The antibody Fv in this study covers a mostly helical surface of a bacterial transcriptional activator domain-containing protein. The site has a hydrophobic patch, a short glycine-containing loop and a stretch rich in arginine.

Target: MEGKNSNPAGVREAVTNTDLSPAATPQPSEAQSRVLARLLGMADRYRSEDALCQAADICFDLIENHEHSPEAGRAREHLMEIAEHYENGGQRRLARHLYERLL

Starting design: VH: EVQLVESGGGLVQPGGSLRLSCAASGFTISNSEMHWVRQAPGKGLEWVAYIHQSYGFTDYADSVKGRFTISADTSKNTAYLQMNSLRAEDTAVYYCAREQSYKIGGKIIEKAYWGQGTLVTVSS VL: DIQMTQSPSSLSASVGDRVTITCRASQDVKDELAWYQQKPGKAPKLLIYSASSLESGVPSRFSGSGSGTDFTLTISSLQPEDFATYYCQQDRKKPFTFGQGTKVEIK

Predicted starting complex, target first:
């Protein structure tokens, strides 16, 4: 019912069903959630461009500085996938360094 | 051709500082796992530190942690070992090494490339 | 830290002898074990990686075996150029520790 069409900072919609979320880790504020979602989107773009270390930097920042956010959970999944990529390519030591940083 | 050339060794007093360099050619140092390994006169090999610059990974042997810092400068394709609070037991030839691994036909292939070393002597 | 213990510390052998050097890890390192050869005044040279894989250019008289905690380097027929010190190294877990070395002398 909002009649407004503004789309600030490229965010399409605020989360409108936060009160329906399953029992999970407390969510950050709505403004912070939009910032974190943009950061995760940048990591996704870096991965699609094969810029894996840039994607990893963003993901480590999310995990280390926003550990209770759902975006940190997604960042962990991205880093696991990056580590698996290196492991499957024979770079076992690099994969292990990534896994160890995730501790 | 992969080549590693260490420099910066010399004589230094206990408590002093020294910076070692490892100039690399034939590969991009920021995308490689680079190590420092040392060998005291007449003794065995001791792993010292590693860096993977692109991911910002570093780690150190306990014997040097807090005193030594490994770093890299991608514009110069050079790794460094900054050694502070030097002790007599740090006297050694210091080697830099590149570790490389990849997979061909389902088999892991590993390569190791070493410089010729640079001598550090810590003595009064 | 994972400690690597080599045996023997030194040995003397004749050209043509079969030489065996052992390396024991204090923890399971799976197959992540390397063997290096070092001649006086030179940098170490990788011989074997992943416990048993022969590095390119290394003579076939060198072989590695073992997994977990117990590893062996074998020289099937010792040659004069094999006079050197041999080191094992685990690369499973930081710090990437070396054994203390085994000096091989030709009689």
């Amino acid at each position: 019912m909002e009649g407004k069409n503004s789309n600030p900072a490229g965010v399409r919609e605020a989360v409108t069903n936060t009160d329906l979320s399953p029992a999970a880790t407390p969510q950050p504020s709505e403004a912070q959630s939009r910032v974190l979602a943009r950061l995760l989107g940048m990591a996704d773009r870096y991965r699609s461009e094969d810029a894996l270390c840039q994607a990893a930097d963003i993901c480590f920042d999310l995990i280390e500085n926003h550990e209770h956010s759902p975006e940190a959970g997604r960042a962990r999944e991205h880093l696991m996938e990056i580590a698996e990529h290196y492991e499957n390519g024979g770079q076992r030591r690099l994969a292990r360094h990534l896994y160890e940083r995730l501790l | 051709e992969v080549q590693l050339v260490e420099s910066g060794g010399g004589l230094v007093q206990p408590g002093g500082s020294l910076r070692l360099s490892c100039a690399a050619s034939g590969f991009t140092i920021s995308n490689s796992e680079m190590h420092w390994v040392r060998q005291a006169p007449g003794k065995g090999l001791e792993w010292v530190a590693y860096i993977h610059q692109s991911y910002g990974f570093t780690d150190y042997a306990d014997s040097v942690k807090g005193r030594f810092t490994i770093s890299a400068d991608t514009s110069k394709n050079t790794a460094y070992l900054q050694m502070n609070s030097l002790r007599a037991e740090d006297t050694a030839v210091y080697y830099c090494a590149r570790e490389q691994s990849y997979k061909i036909g389902g088999k892991i292939i590993e390569k190791a490339y070493w410089g010729q070393g640079t001598l550090v002597t810590v003595s009064s | 830290d994972i400690q690597m213990t080599q045996s023997p510390s030194s040995l003397s052998a004749s050209v043509g002898d079969r030489v065996t050097i052992t390396c024991r890890a204090s923890q399971d390192v799976k197959d992540e074990l390397a063997w290096y050869q070092q001649k006086p005044g030179k940098a170490p040279k990788l011989l074997i990686y992943s416990a048993s894989s022969l590095e390119s250019g290394v003579p076939s008289r060198f072989s590695g075996s073992g997994s977990g905690t117990d590893f062996t380097l074998t020289i099937s027929s010792l040659q004069p150029e094999d006079f050197a010190t041999y080191y094992c190294q685990q690369d499973r877990k930081k710090p990437f520790t070396f054994g203390q070395g085994t000096k091989v002398e030709i009689k």

Numbering runs sequentially along each chain. Binder residues are marked heavy or light, and unmarked residues belong to the target. The patch includes C53, A56, F60, Y86, L94 and L98, while G90 and Q91 form the loop and R92, R93, R96 and H97 follow it.

Every structure here, and every gain, loss or tie, is a computational estimate with no measurement behind it. Each variant is built on the working design, the best so far, and compared with it.

## Heavy 50 and 103, light 92

Heavy Y50 hydrogen-bonds to H97, heavy K103 to the backbone of N88 and G89, and light R92 to R96 through backbone. Is changing Y to D at heavy 50, K to S at heavy 103 and R to N at light 92 an improvement or a regression?

Prediction: A large regression. The model cannot place the antibody reliably. Shorter side chains may give up several anchors at once, but no single mutation can be blamed.

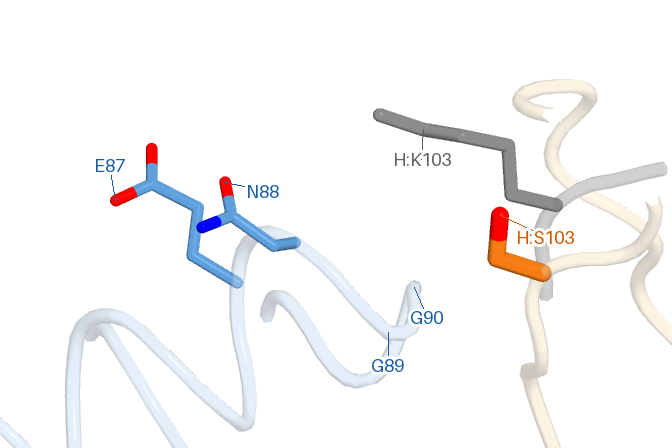
K to S at heavy 103 beside target E87 to G90, with the old side chain gray, the new one orange and the target blue. Only one of the repeated predictions is pictured each time, with dashes for its possible hydrogen bonds; the discussion ignores those that don't recur across predictions.

## Light 92

Light R92 makes its backbone hydrogen bond while sitting close to the like charge of R96. What should we expect from R to W at light 92 alone?

Prediction: Probably weaker binding. Tryptophan packs against R96, but the backbone bond disappears, as does the bond from light S50 to target R92. Those losses may outweigh the relief of repulsion and a new salt bridge from light E32.

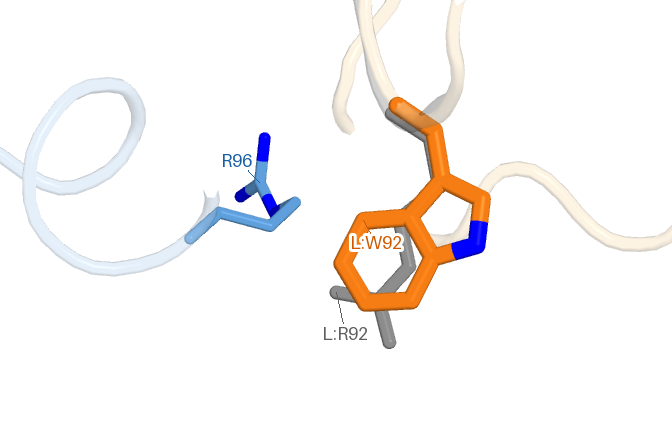
R to W at light 92, with target R96.

## Heavy 54, light 91 and 96

Heavy S54 touches C53, light D91 forms a salt bridge with R93, and light F96 packs against R93 and H97. Do S to N at heavy 54, D to F at light 91 and F to T at light 96 raise, lower or preserve binding?

Prediction: They lower it sharply, and no dependable pose emerges. Changing two neighbors of R93 together may disrupt its pocket, though the effects cannot be separated.

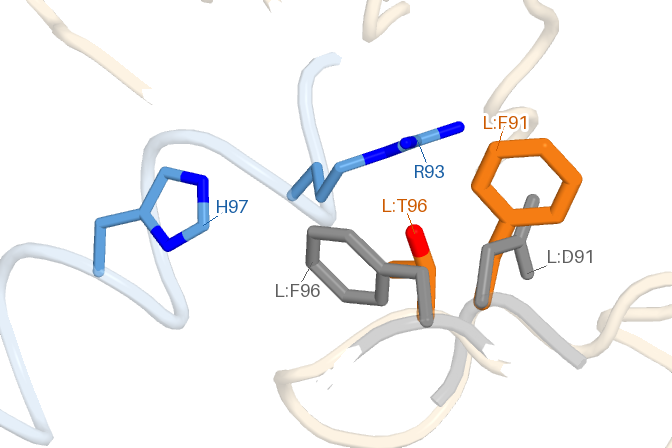
D to F at light 91 and F to T at light 96, overlaid on the earlier pose with target R93 and H97.

## Light 50

Light S50 hydrogen-bonds to target R92. Does S to Y at light 50 help, hurt or make no difference?

Prediction: It hurts. Tyrosine trades that bond for packing, and heavy S101 and heavy K103 lose contacts with G90. The bulky ring may unsettle the neighboring heavy loop.

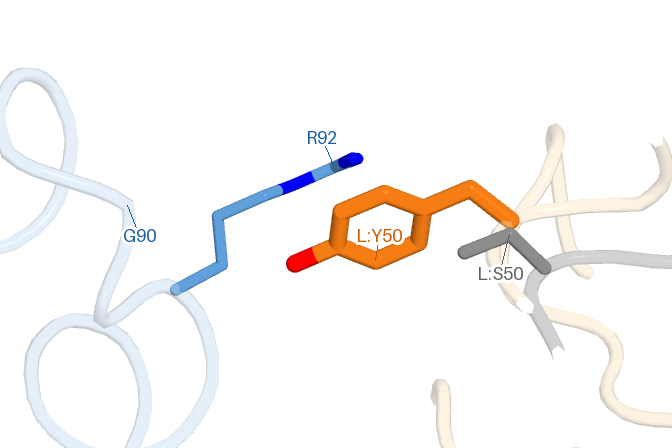
S to Y at light 50, with target G90 and R92.

## Heavy 33, 55 and 57

Heavy E33 pairs with R93 and bonds to H97, while heavy Y55 and heavy F57 cover the hydrophobic patch. What happens with E to D at heavy 33, Y to I at heavy 55 and F to M at heavy 57?

Prediction: Binding decreases. Aspartate only grazes Q91 and L94, apparently too short to reach R93. Isoleucine and methionine keep part of the patch but give up C53, A56, F60 and L94. Any of these losses could contribute.

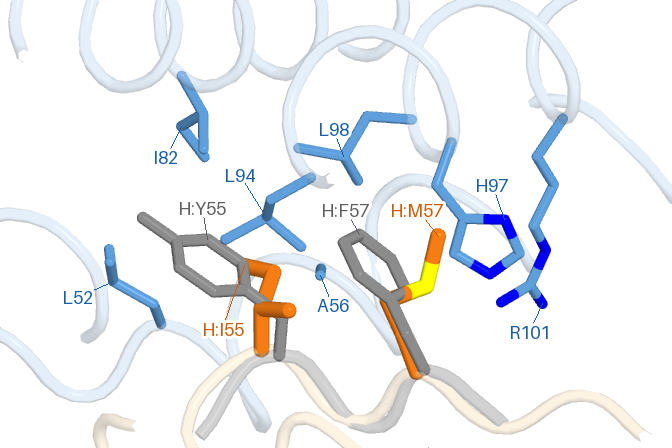
Y to I at heavy 55 and F to M at heavy 57 near target L52, L94, H97 and L98, with the old binder overlaid on the new pose.

## Heavy 102

Heavy Y102 only brushes G89 and G90. Is Y to L at heavy 102 a step forward or back?

Prediction: A long step back, with no reliable pose. Such light contact does not explain the result. The tyrosine may instead support the shape of its own loop, CDR-H3.

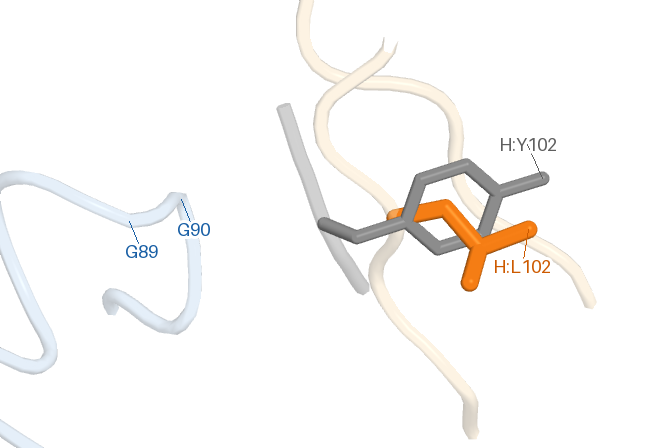
Y to L at heavy 102, overlaid on the earlier pose with target G89 and G90.

## Heavy 55

Heavy Y55 packs against C53, A56, Y86, L94 and L98 and hydrogen-bonds to Y86. What is the expected outcome of Y to I at heavy 55 alone?

Prediction: Probably diminished binding. Isoleucine packs only against L52 and L94, and hydrogen bonds to H97 and N88 are lost elsewhere. A short, branched side chain seems unable to span the patch as a ring does.

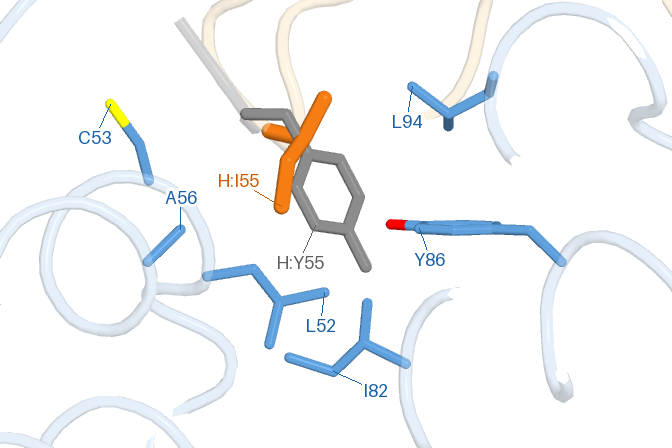
Y to I at heavy 55 near target L52, C53, A56, Y86 and L94, with the old binder overlaid on the new pose.

## Heavy 33 and 54, light 32

Heavy E33 and light E32 form salt bridges with R93 and R96 respectively, and heavy S54 rests against C53. Does binding rise, fall or hold with E to V at heavy 33, S to W at heavy 54 and E to Y at light 32?

Prediction: It falls steeply, leaving no trustworthy pose. Removing acids that face arginines is a plausible cause, as is crowding by the tryptophan.

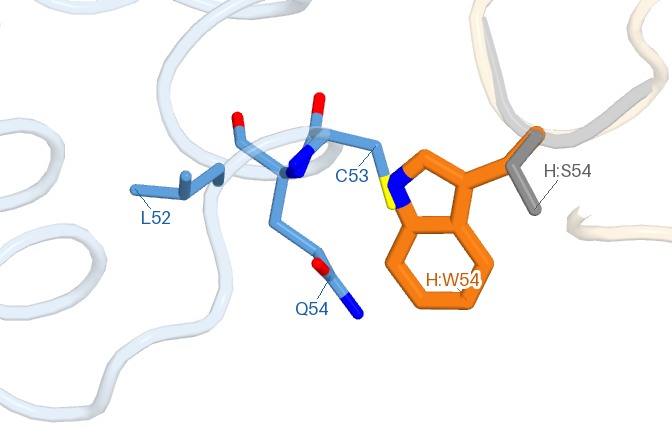
S to W at heavy 54, overlaid on the earlier pose with target L52, C53 and Q54.

## Heavy 108

Heavy I108 packs against target R92. How does I to F at heavy 108 rate: helpful, harmful or neutral?

Prediction: Harmful. The ring keeps R92 and reaches G90, but heavy S101 and heavy K103 lose their hydrogen bonds to the backbone of G90 and N88. The added packing seems to come at its neighbors' expense.

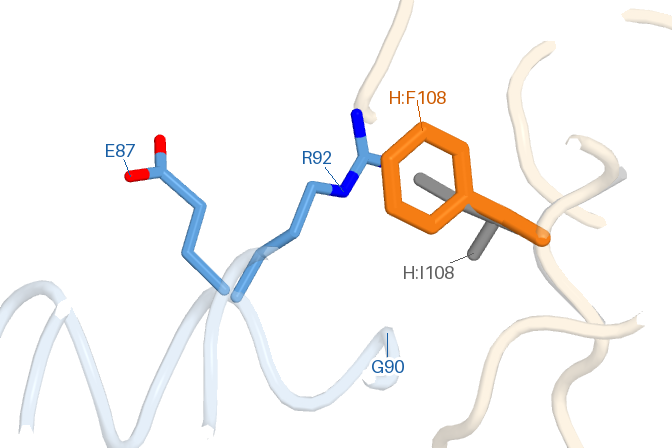
I to F at heavy 108, with target E87, G90 and R92.

## Heavy 108 again

With the isoleucine still resting on target R92, what happens on changing I to Y at heavy 108?

Prediction: Binding stays about the same. Tyrosine also packs against G90 and R92, and the bond to N88 again goes. However, heavy S101 keeps its bond to G90, which may explain the difference from phenylalanine. The working design retains isoleucine.

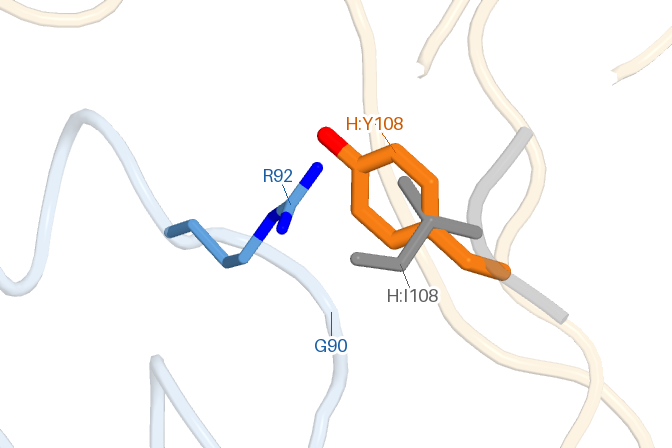
I to Y at heavy 108, with target G90 and R92.

## Heavy 103

Heavy K103 lies against G89 and G90, bonding to the N88 backbone and pairing backbone to backbone with G89. Is K to P at heavy 103 an improvement or a regression?

Prediction: A severe regression, with no credible pose. Proline lacks a backbone NH and restricts loop shape, so it probably cannot maintain this arrangement.

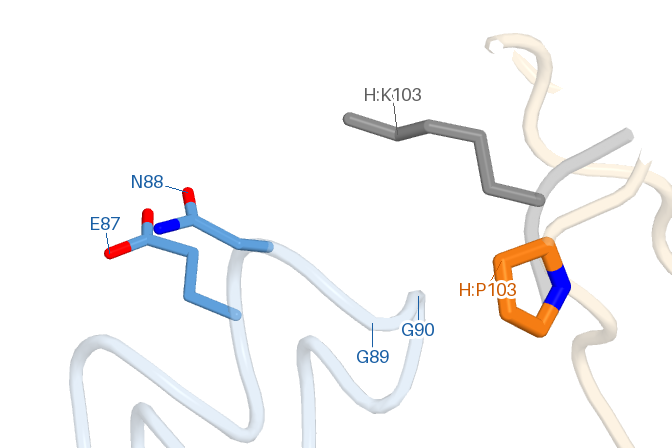
K to P at heavy 103, with target E87 to G90.

## Heavy 52 and 56

Heavy H52 packs against L94, and heavy G56 has no steady target contact. What should we expect from H to F at heavy 52 with G to D at heavy 56?

Prediction: Probably improved binding, so both mutations enter the working design. Phenylalanine stays on L94, and aspartate makes no steady contact. Heavy S101 and heavy E110 now engage R93, although hydrogen bonds to H97 are lost. A nonpolar ring may suit leucine better, but neither mutation is tested alone.

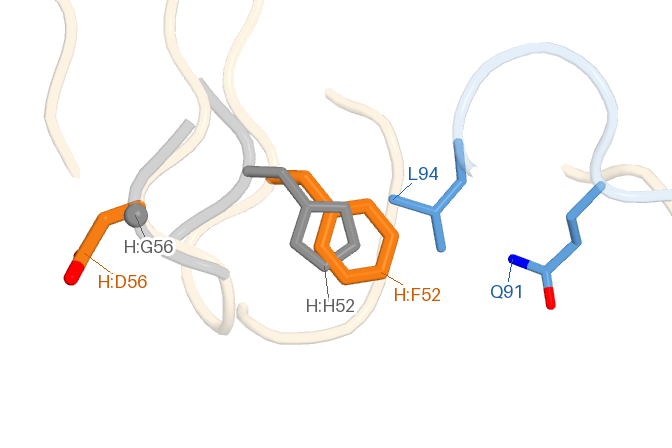
H to F at heavy 52 and G to D at heavy 56, with target Q91 and L94.

## Back to heavy 55

Heavy Y55 still spans the patch, with a hydrogen bond to Y86. Does Y to F at heavy 55 raise, lower or preserve binding?

Prediction: It raises it, and the mutation is kept. Phenylalanine retains the packing and adds L52, while heavy Y50 regains its bond to H97. Taken with the isoleucine result, this suggests that the ring matters and the hydroxyl is dispensable in such oily surroundings.

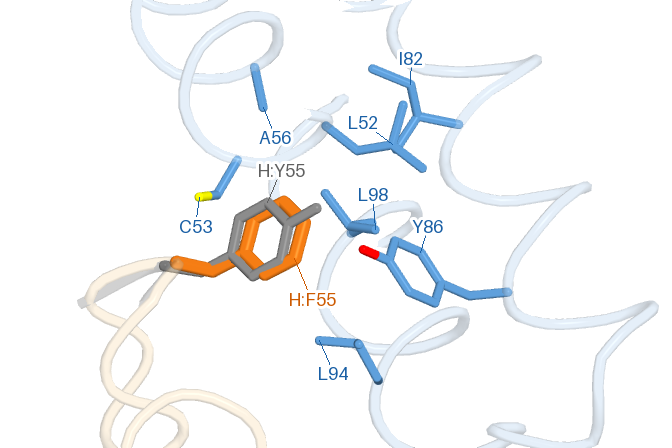
Y to F at heavy 55, with target L52, C53, A56, Y86, L94 and L98.

## Heavy 53 and 99, light 91

Heavy Q53 has no steady target contact, while heavy E99 and light D91 both form salt bridges with R93. Do Q to P at heavy 53, E to I at heavy 99 and D to W at light 91 help, hurt or change nothing?

Prediction: They help, and all three carry forward. Proline stays off the target and isoleucine just skims R93. Tryptophan packs against R93 and makes a backbone hydrogen bond to R96, and heavy F52 now reaches R93 too. With heavy E33 and heavy E110 still supplying charge, the arginine may gain more from aromatic walls than from extra acids. The credit belongs to the set.

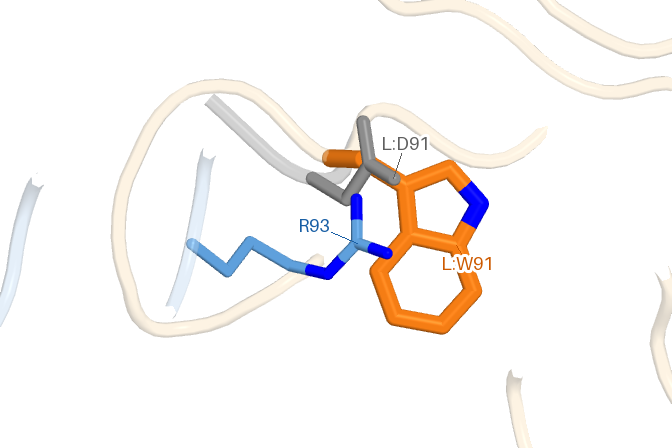
D to W at light 91, with target R93.

## Heavy 110

Heavy E110 forms salt bridges with both R92 and R93 on the target. What happens with E to T at heavy 110?

Prediction: Binding drops a long way. Threonine hardly reaches R93, the pose shifts, and contacts with N88 and R101 go, along with light D31's salt bridge. One acid serving two arginines probably helps hold the interface in register.

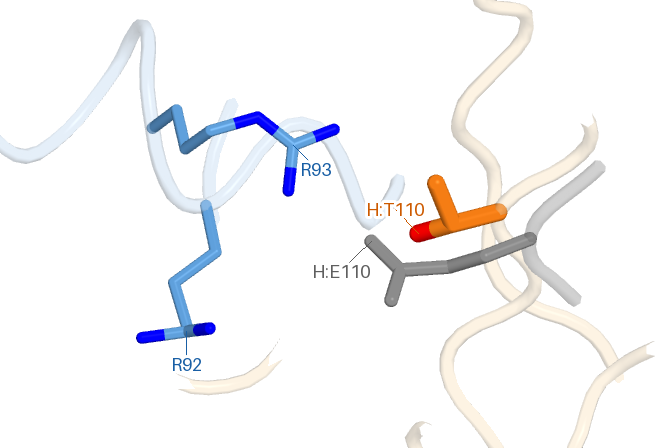
E to T at heavy 110, with target R92 and R93.

## Light 31

Light D31 forms a salt bridge with target R92. Is D to I at light 31 better or worse?

Prediction: Neither; it performs on par and is not adopted. Isoleucine has no steady contact with the target. The lost bridge may be redundant, since heavy E110 and light E32 also pair with that arginine.

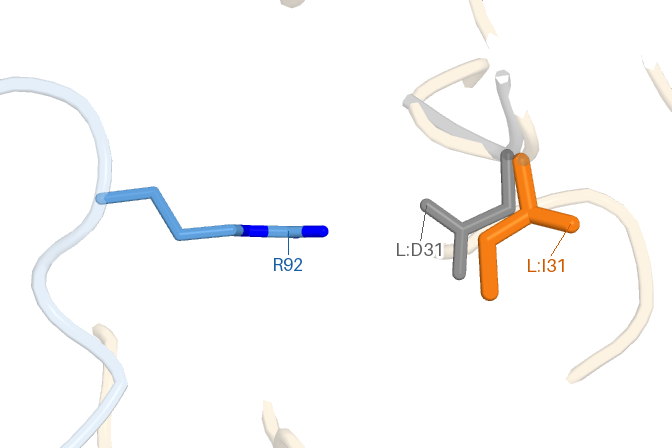
D to I at light 31, with target R92.

## Light 91 and 94

Light W91 packs against R93 and bonds to R96, while light K94 pairs with E100. What is the expected outcome of W to D at light 91 with K to F at light 94?

Prediction: Probably much weaker binding. Aspartate restores a salt bridge to R93 and phenylalanine packs against H97, but the R96 bond and E100 bridge vanish. Heavy F52 also loses R93. Both the thinner aromatic cover and the missing lysine could be responsible.

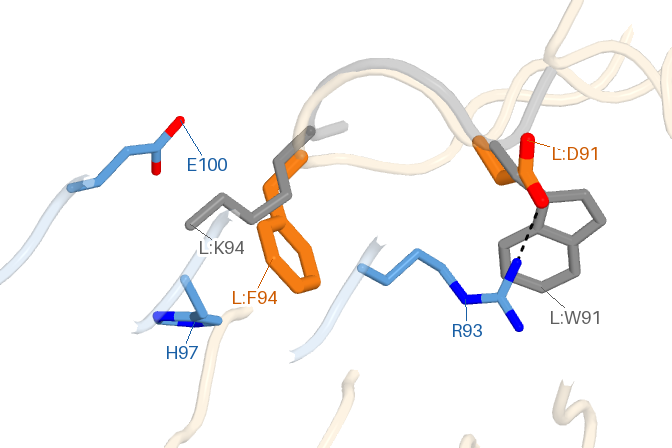
W to D at light 91 and K to F at light 94, with target R93, H97 and E100.

## Heavy 52 and 103, light 91

Heavy F52 and light W91 flank R93, and heavy K103 holds N88 to G90. Do F to H at heavy 52, K to R at heavy 103 and W to Y at light 91 raise, lower or preserve binding?

Prediction: They lower it greatly, and the pose becomes uncertain. Each swap looks conservative, but together they may spoil the fit at both R93 and the loop.

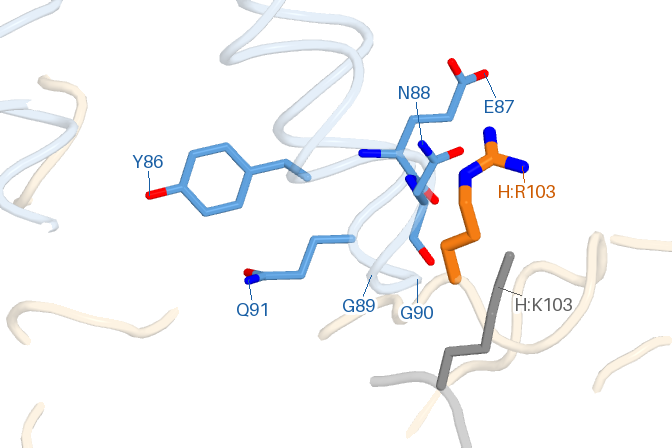
K to R at heavy 103, overlaid on the earlier pose with target Y86 to Q91.

## What this target wants

The best design carries heavy F52, P53, F55, D56 and I99, plus light W91. It has a confidently modelled interface and is predicted to bind far better than the start.

Final design: VH: EVQLVESGGGLVQPGGSLRLSCAASGFTISNSEMHWVRQAPGKGLEWVAYIFPSFDFTDYADSVKGRFTISADTSKNTAYLQMNSLRAEDTAVYYCARIQSYKIGGKIIEKAYWGQGTLVTVSS VL: DIQMTQSPSSLSASVGDRVTITCRASQDVKDELAWYQQKPGKAPKLLIYSASSLESGVPSRFSGSGSGTDFTLTISSLQPEDFATYYCQQWRKKPFTFGQGTKVEIK

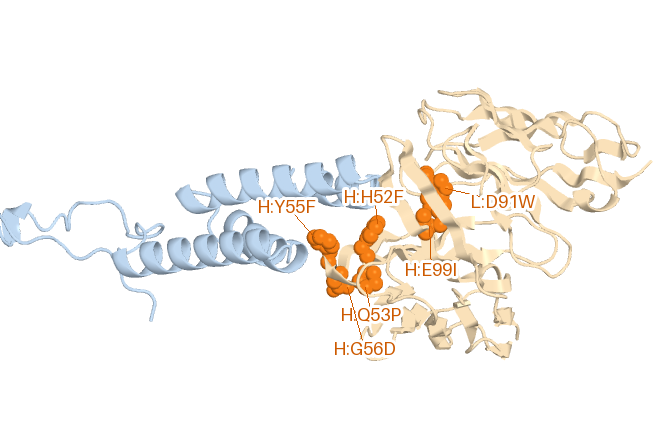
The final complex, with the target pale blue, the binder pale orange and side chains that differ from the start as orange spheres.

On the hydrophobic patch, the predictions favor aromatic rings. Phenylalanine at heavy 55 beats tyrosine, which beats isoleucine. Heavy F52 and heavy F57 complete the cover, though neither is tested alone.

Around target R92 and R93, they favor well-placed acids combined with aromatic packing. Heavy E110 has the clearest support, whereas light D31 appears dispensable. The best design also keeps heavy E33 and light E32, with light W91 and light F96 against R93. Farther along, heavy Y50 bonds to H97 and light K94 pairs with E100.

Near the target's loop, the predictions favor keeping heavy Y102, heavy K103 and the small light S50. They argue against leucine at heavy 102, proline at heavy 103, and rings that add packing while costing hydrogen bonds, as with tyrosine at light 50, tryptophan at light 92 and phenylalanine at heavy 108.